Substitutions in a minibinder against a Rhodococcus tautomerase

A loop tryptophan near the end of the target chain gave this site its bulkiest side chain. The target was a tautomerase from Rhodococcus, and the site also offered a strand for backbone pairing, a largely nonpolar helix face and a lysine just beyond that helix. All the structures and binding changes described here were computed predictions, and none was measured.

Target sequence: MPSGRMPAMPSGRMPAMPSGGMPAMPSGRMPAMPLIQISQTPGLTAEQKRATIEAVTQAYADATGKDPAKVWVTITEVPRDSWGVGGTPLG

Starting minibinder, 91 residues: DSDKFTPSVVAPMIIYDPKTGEEYYIYINVYDDDDDDDDDDLAKVLFNIMTSIFHKIMNHLGNPEISKERLREWIRRNFKNSKFEIVIYID

Folding the sequences together gives this model.
Amino acid sequence: MPSGRMPAMPSGRMPAMPSGGMPAMPSGRMPAMPLIQISQTPGLTAEQKRATIEAVTQAYADATGKDPAKVWVTITEVPRDSWGVGGTPLG
Amino acid sequence: DSDKFTPSVVAPMIIYDPKTGEEYYIYINVYDDDDDDDDDDLAKVLFNIMTSIFHKIMNHLGNPEISKERLREWIRRNFKNSKFEIVIYID
């Protein structure tokens, strides 16, 4: 049942959910929005991140036929000392 | 909590620049609310996203332009129907 909850918000804020149930969708509810969440080590400029968001949005819309205006993309930069592989940080 | 998002497709990617030794770790989660998707459609979404991210990272690193068509074909040959982590090396 909770898998039908609203898509993630642009700010990355997670809705609080009641224990033991999911909230009912409001009357006139918004369509579900696809979310593409990207975690990456730092290094890209703000312009490169903007261009990545544009490219990823268009690639998803082209592949699925969905309206690109409905696609949400988030980029989270994870410092290398916070990214572990096999129990060892990258940096 | 059973309310957490469950991604439809995930793509880990490592991009390595042998001239500088820089490694960029990228992890992509795609949350798609279309329940009738098959794995081939989502694999095409993943392929297009990875191609777009690779192109932006190549421009960031200042390397000579690599044809998108050659990259797309290489990924298609190597990762079709694969569950393995995808590693892309920059020439």

In the starting model, binder Y25, Y27, N29 and Y31, all in the second strand, paired backbone to backbone with target T41, S39, Q37 and L35. Binder Y25 and Y27 also rested against the target tryptophan, W83. The binder's first helix lay along the target helix, and binder D32 formed a salt bridge with target K66. Each mutant was made from and compared with the parent sequence, meaning the best design up to that point.

E23A with Y27N seemed to hurt predicted binding badly. In the binder strand, E23 had made a backbone hydrogen bond to target R80, while Y27 had paired with S39 and leaned on W83. The mutant could not be placed reliably on the target, so its contacts were unknown. Losing the aromatic ring may have mattered, but the two substitutions could not be judged separately, and neither was kept.

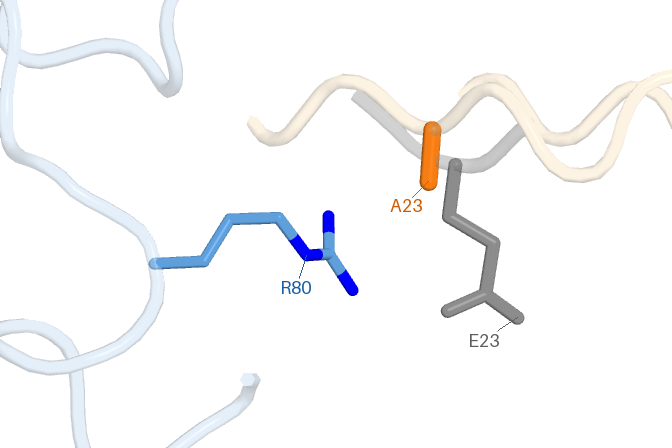
Binder E23A beside target R80, with the old side chain gray, the new one orange and the target blue. Only one of the repeated predictions is pictured each time, with dashes for its possible hydrogen bonds; a bond that most other predictions lack is treated as absent in the text.

The pair N29K and I57Y raised predicted binding. Binder K29 kept the backbone pairing with target Q37 but lost the asparagine's additional hydrogen bond to it. In the binder helix, I57 had only grazed target L44, whereas Y57 packed against it. The ring's longer reach was a plausible source of the gain, although neither substitution was tested alone. Both entered the parent sequence.

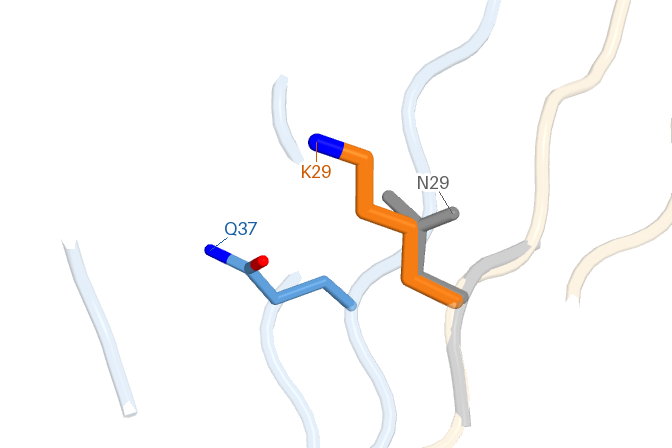
Binder N29K beside target Q37.

With F84G, the modelled interface was likely about as good as that of the parent sequence. This binder loop position had no lasting target contact as either phenylalanine or glycine, which may explain why removing a whole ring mattered so little. The pose shifted, and the substitution was set aside.

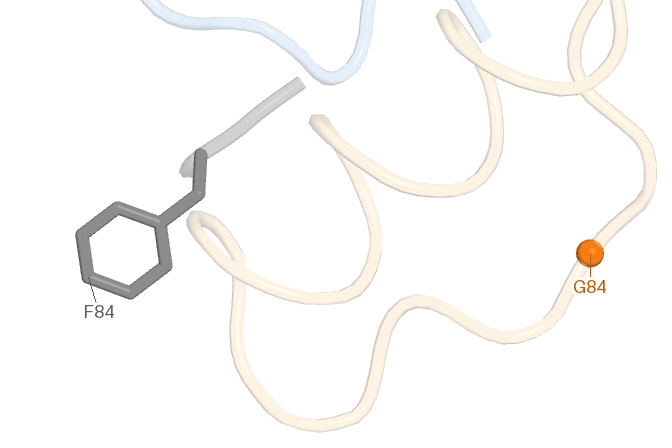
Binder F84G, with no target residue near enough to be drawn.

Introducing V30Y and D35T brought a steep decline in predicted binding. Binder V30 had pointed from the strand toward target I36 and Y60, while loop residue D35 had no stable partner on the target. No trustworthy pose emerged for the mutant. A tyrosine may have been too large for the valine's space, though D35T could also have contributed. Both were discarded.

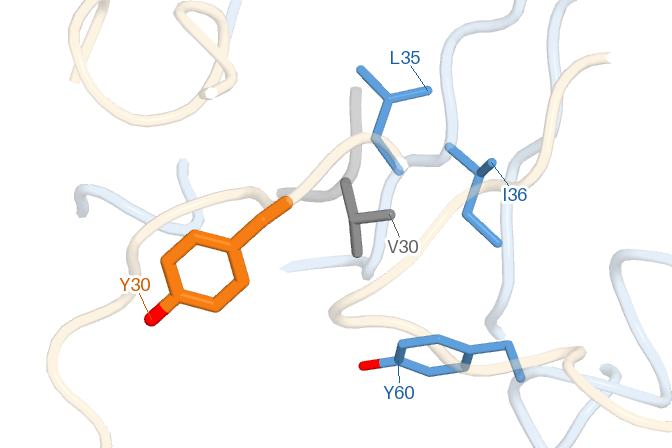
Binder V30Y among target L35, I36 and Y60.

After D33E, the binder was predicted to hold the target more loosely than the parent sequence did. Binder loop residue D33 had nestled against target A32 and P34 and formed a salt bridge with K66. In the shifted pose, E33 merely brushed A32 and the bridge was gone. Glutamate carries the same charge on a side chain one carbon longer, so the loss suggested that placement mattered as well as charge. Aspartate stayed.

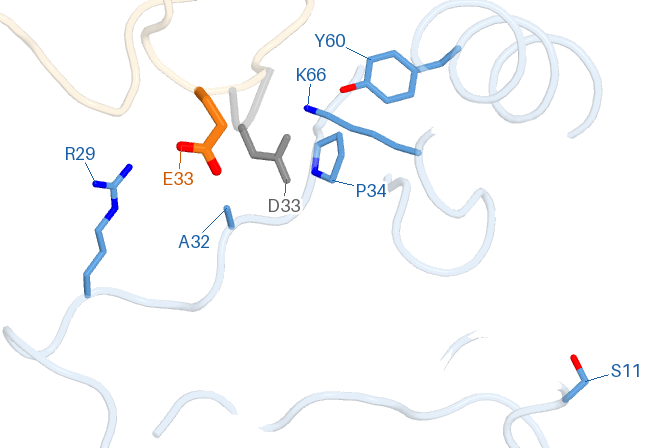
Binder D33E with target residues including A32, P34, Y60 and K66.

V45I appeared to help computed binding. In the binder helix, V45 had contacted target Y60 and A63. As the pose adjusted, I45 kept both and also reached T64. Isoleucine adds a carbon while remaining branched and nonpolar, so it probably filled the space at this end of the target helix more completely. It was carried forward.

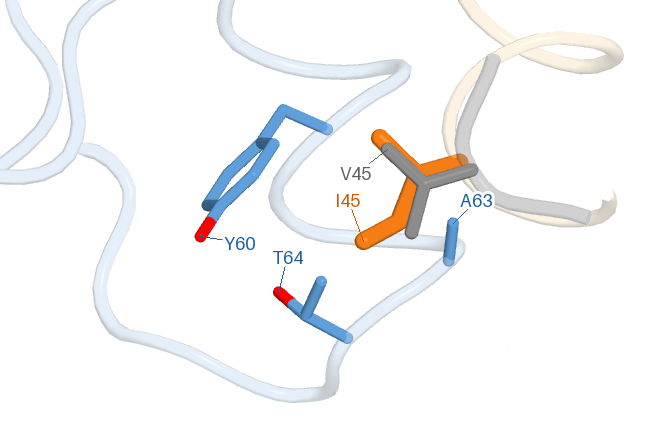
Binder V45I against target Y60, A63 and T64.

P7L lowered predicted binding sharply. Neither residue at this binder loop position made a persistent target contact, but the pose moved. Binder F5 gained packing against target M33 and P34, while the hydrogen bonds from binder Y31 to target Q37 and from binder Y57 to target Q40 disappeared. Proline restricts the backbone, so its removal may have acted indirectly through the loop's shape. The mutant was dropped.

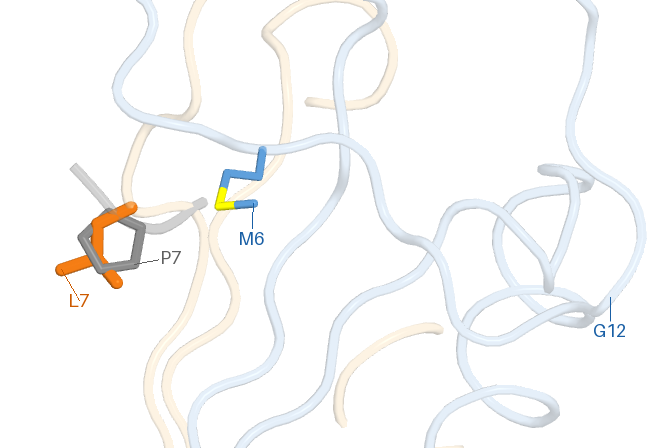
Binder P7L near target M6 and G12.

For Y27I, the computed interface was likely worse than that of the parent sequence. Binder I27 still paired with target S39 and touched W83. In the altered pose, however, binder Y31 lost its hydrogen bond and packing with target Q37, and binder Y57 lost its hydrogen bond to target Q40. The cost therefore seemed to lie away from the substituted residue. Tyrosine was retained.

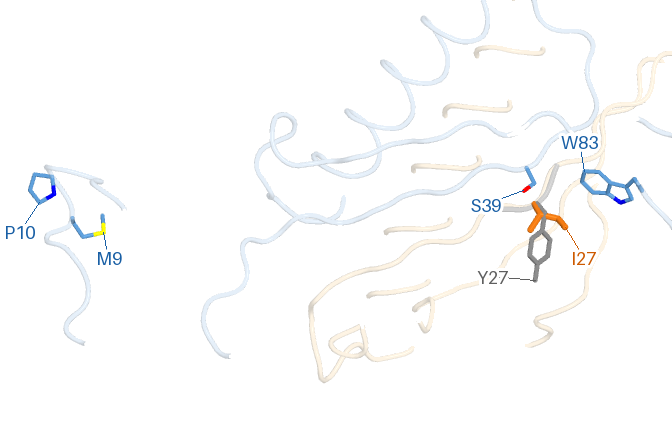
Binder Y27I with target M9, P10, S39 and W83.

Making D41I and H60M together gave an improvement in predicted binding. Both lay in the binder's first helix. D41 had made no regular target contact, and I41 lightly touched target A63 and T64. M60 kept the histidine's packing against target L44 but gave up its hydrogen bond to the G43 backbone and its contacts with Q48. The pose shifted, and binder D37 gained a salt bridge with target K66. That bridge or the more nonpolar helix surface may have helped, but the credit could not be divided. Both substitutions joined the parent sequence.

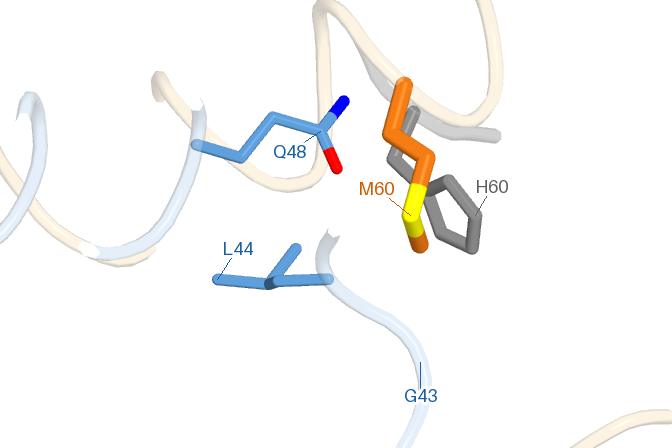
Binder H60M beside target G43, L44 and Q48.

After Y27I and K56L, the binder was expected to grip about as tightly as the parent sequence. Binder I27 retained target S39 and W83, and helix residue L56 lay against target A51 and T52 as the lysine had. Elsewhere, binder D33 gained packing with target M33, while binder Y31 and I53 lost theirs with target Q37 and I38, respectively. The pair was not adopted.

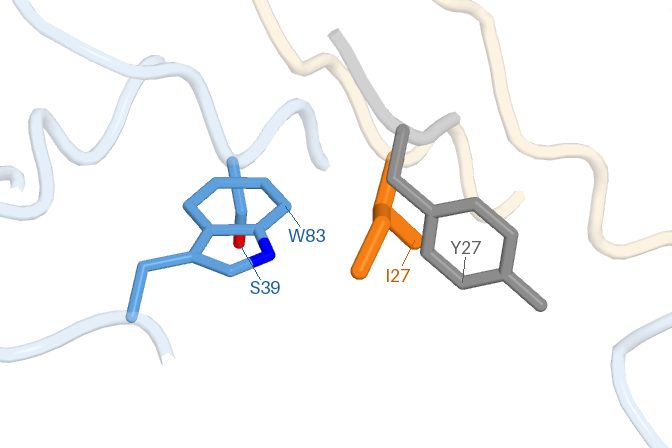
Binder Y27I, made alongside K56L, with target S39 and W83.

K56L alone seemed not to matter for predicted binding. Leucine again covered target A51 and T52, and binder I53 again slipped off target I38. Lysine has a long hydrocarbon stem, so this position probably relied on that stem more than on the charge. The parent sequence kept K56.

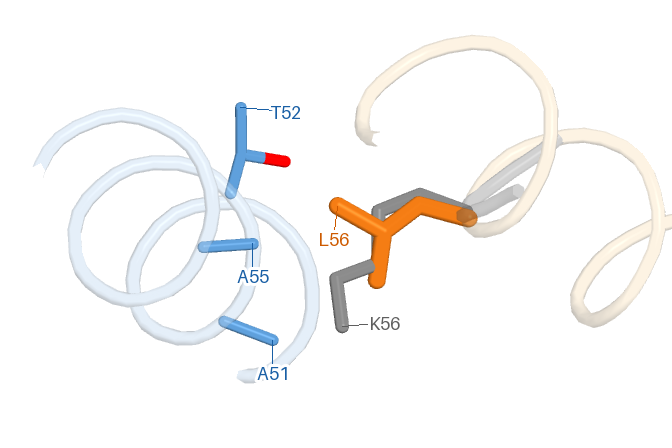
Binder K56L facing target A51, T52 and A55.

Together, F5L and Y27I kept modelled binding steady. Binder loop position 5 had no consistent target contact before or after. I27 preserved the contacts with target S39 and W83, although binder Y31 stopped packing against target Q37. Neither substitution was carried forward.

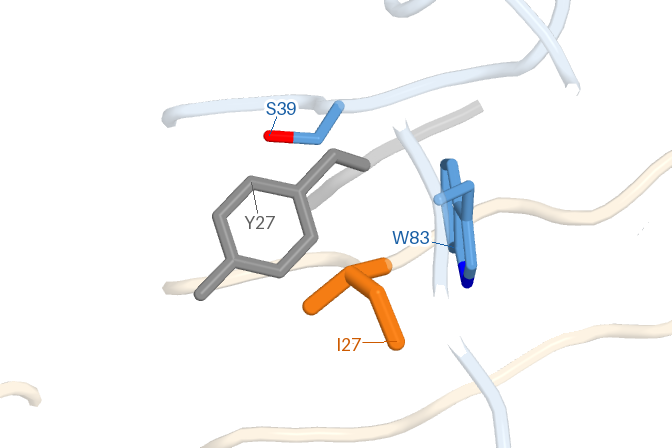
Binder Y27I, made alongside F5L, with target S39 and W83.

The predicted interface for I75V was probably on a par with that of the parent sequence. This position sat in the binder's second helix, where neither side chain engaged the target in a sustained way, so trimming it presumably cost little despite a shift in pose. Isoleucine remained.

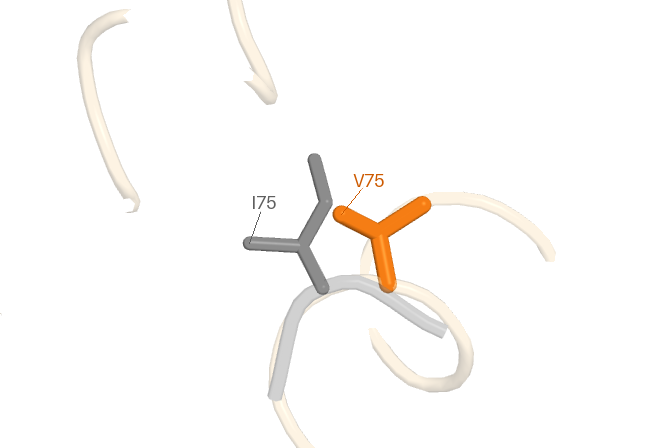
Binder I75V, with no target residue close enough to show.

Introducing K4G with Y27I produced no real shift in computed binding. Binder loop position 4 only skimmed target M30 as either residue, leaving little to lose. I27 held on to target S39 and W83, and binder Y31 again lost its packing with target Q37. The parent sequence was unchanged.

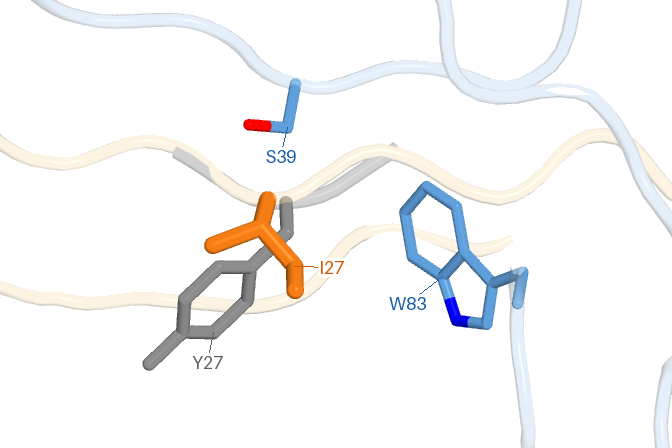
Binder Y27I, made alongside K4G, with target S39 and W83.

After Y27I and S52E, the modelled binder held on about as firmly as the parent sequence. Helix residue E52 sat against target A55 as the serine had, I27 kept target S39 and W83, and binder Y25 gained a contact with target V85. Neither substitution was kept. Y27I had thus been unfavorable alone on an earlier parent sequence but tolerated in pairs on this one, a difference the contacts did not clearly explain.

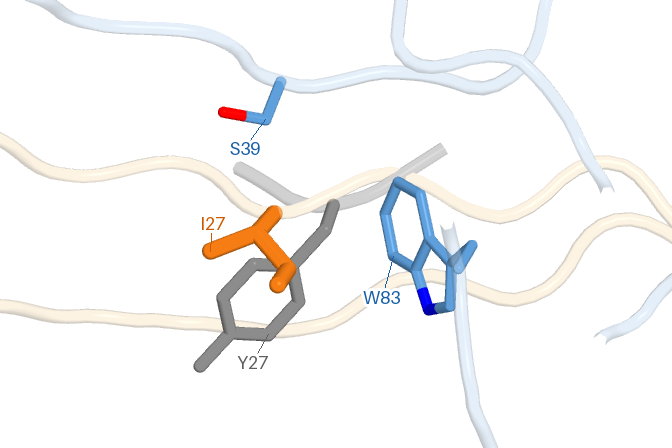
Binder Y27I, made alongside S52E, with target S39 and W83.

Y16R appeared to make little difference to predicted binding. The pose moved, but neither tyrosine nor arginine at this position in the binder's first strand kept contact with the target, which probably explained the tolerance for an added charge. It was not adopted.

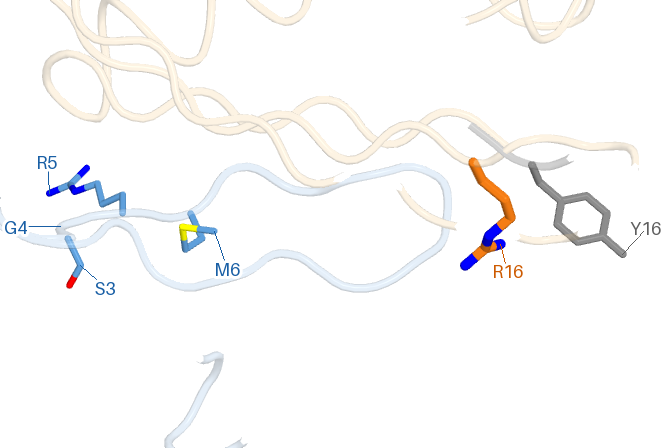
Binder Y16R near target S3, G4, R5 and M6.

The best design overall carried N29K, D41I, V45I, I57Y and H60M. It was predicted to bind far better than the starting design, and its interface was modelled with confidence.

Final sequence: DSDKFTPSVVAPMIIYDPKTGEEYYIYIKVYDDDDDDDDDILAKILFNIMTSIFHKYMNMLGNPEISKERLREWIRRNFKNSKFEIVIYID

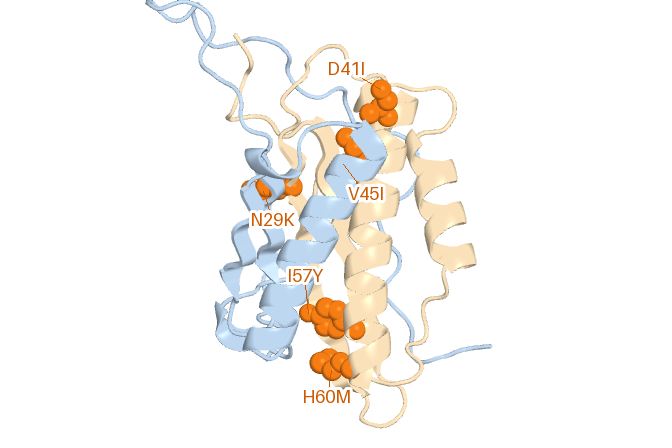
The whole final complex, with the target pale blue, the binder pale orange and the side chains changed from the start as orange spheres.

The predictions favored a binder strand whose positions 25, 27, 29 and 31 paired with the target backbone from T41 to L35. Target W83 was met by tyrosines at binder positions 25 and 27, with isoleucine at 27 at best neutral. Along the binder helix, the models favored nonpolar packing: isoleucine at 45 against target Y60, A63 and T64 gave the only gain traced to a single substitution, and the unaltered I49 and I53 covered target V56. Binder Y57 and M60 against target L44 each arrived as half of a favorable pair. Target K66 was matched by binder aspartates at 32, 33 and 37.

The predictions argued against lengthening binder D33 or replacing P7 with leucine and, less certainly because they came in pairs, against a bulky ring at 30 or a small polar residue at 27. Most substitutions at positions without lasting target contact were neutral, but P7L showed that such a position could still matter greatly to predicted binding.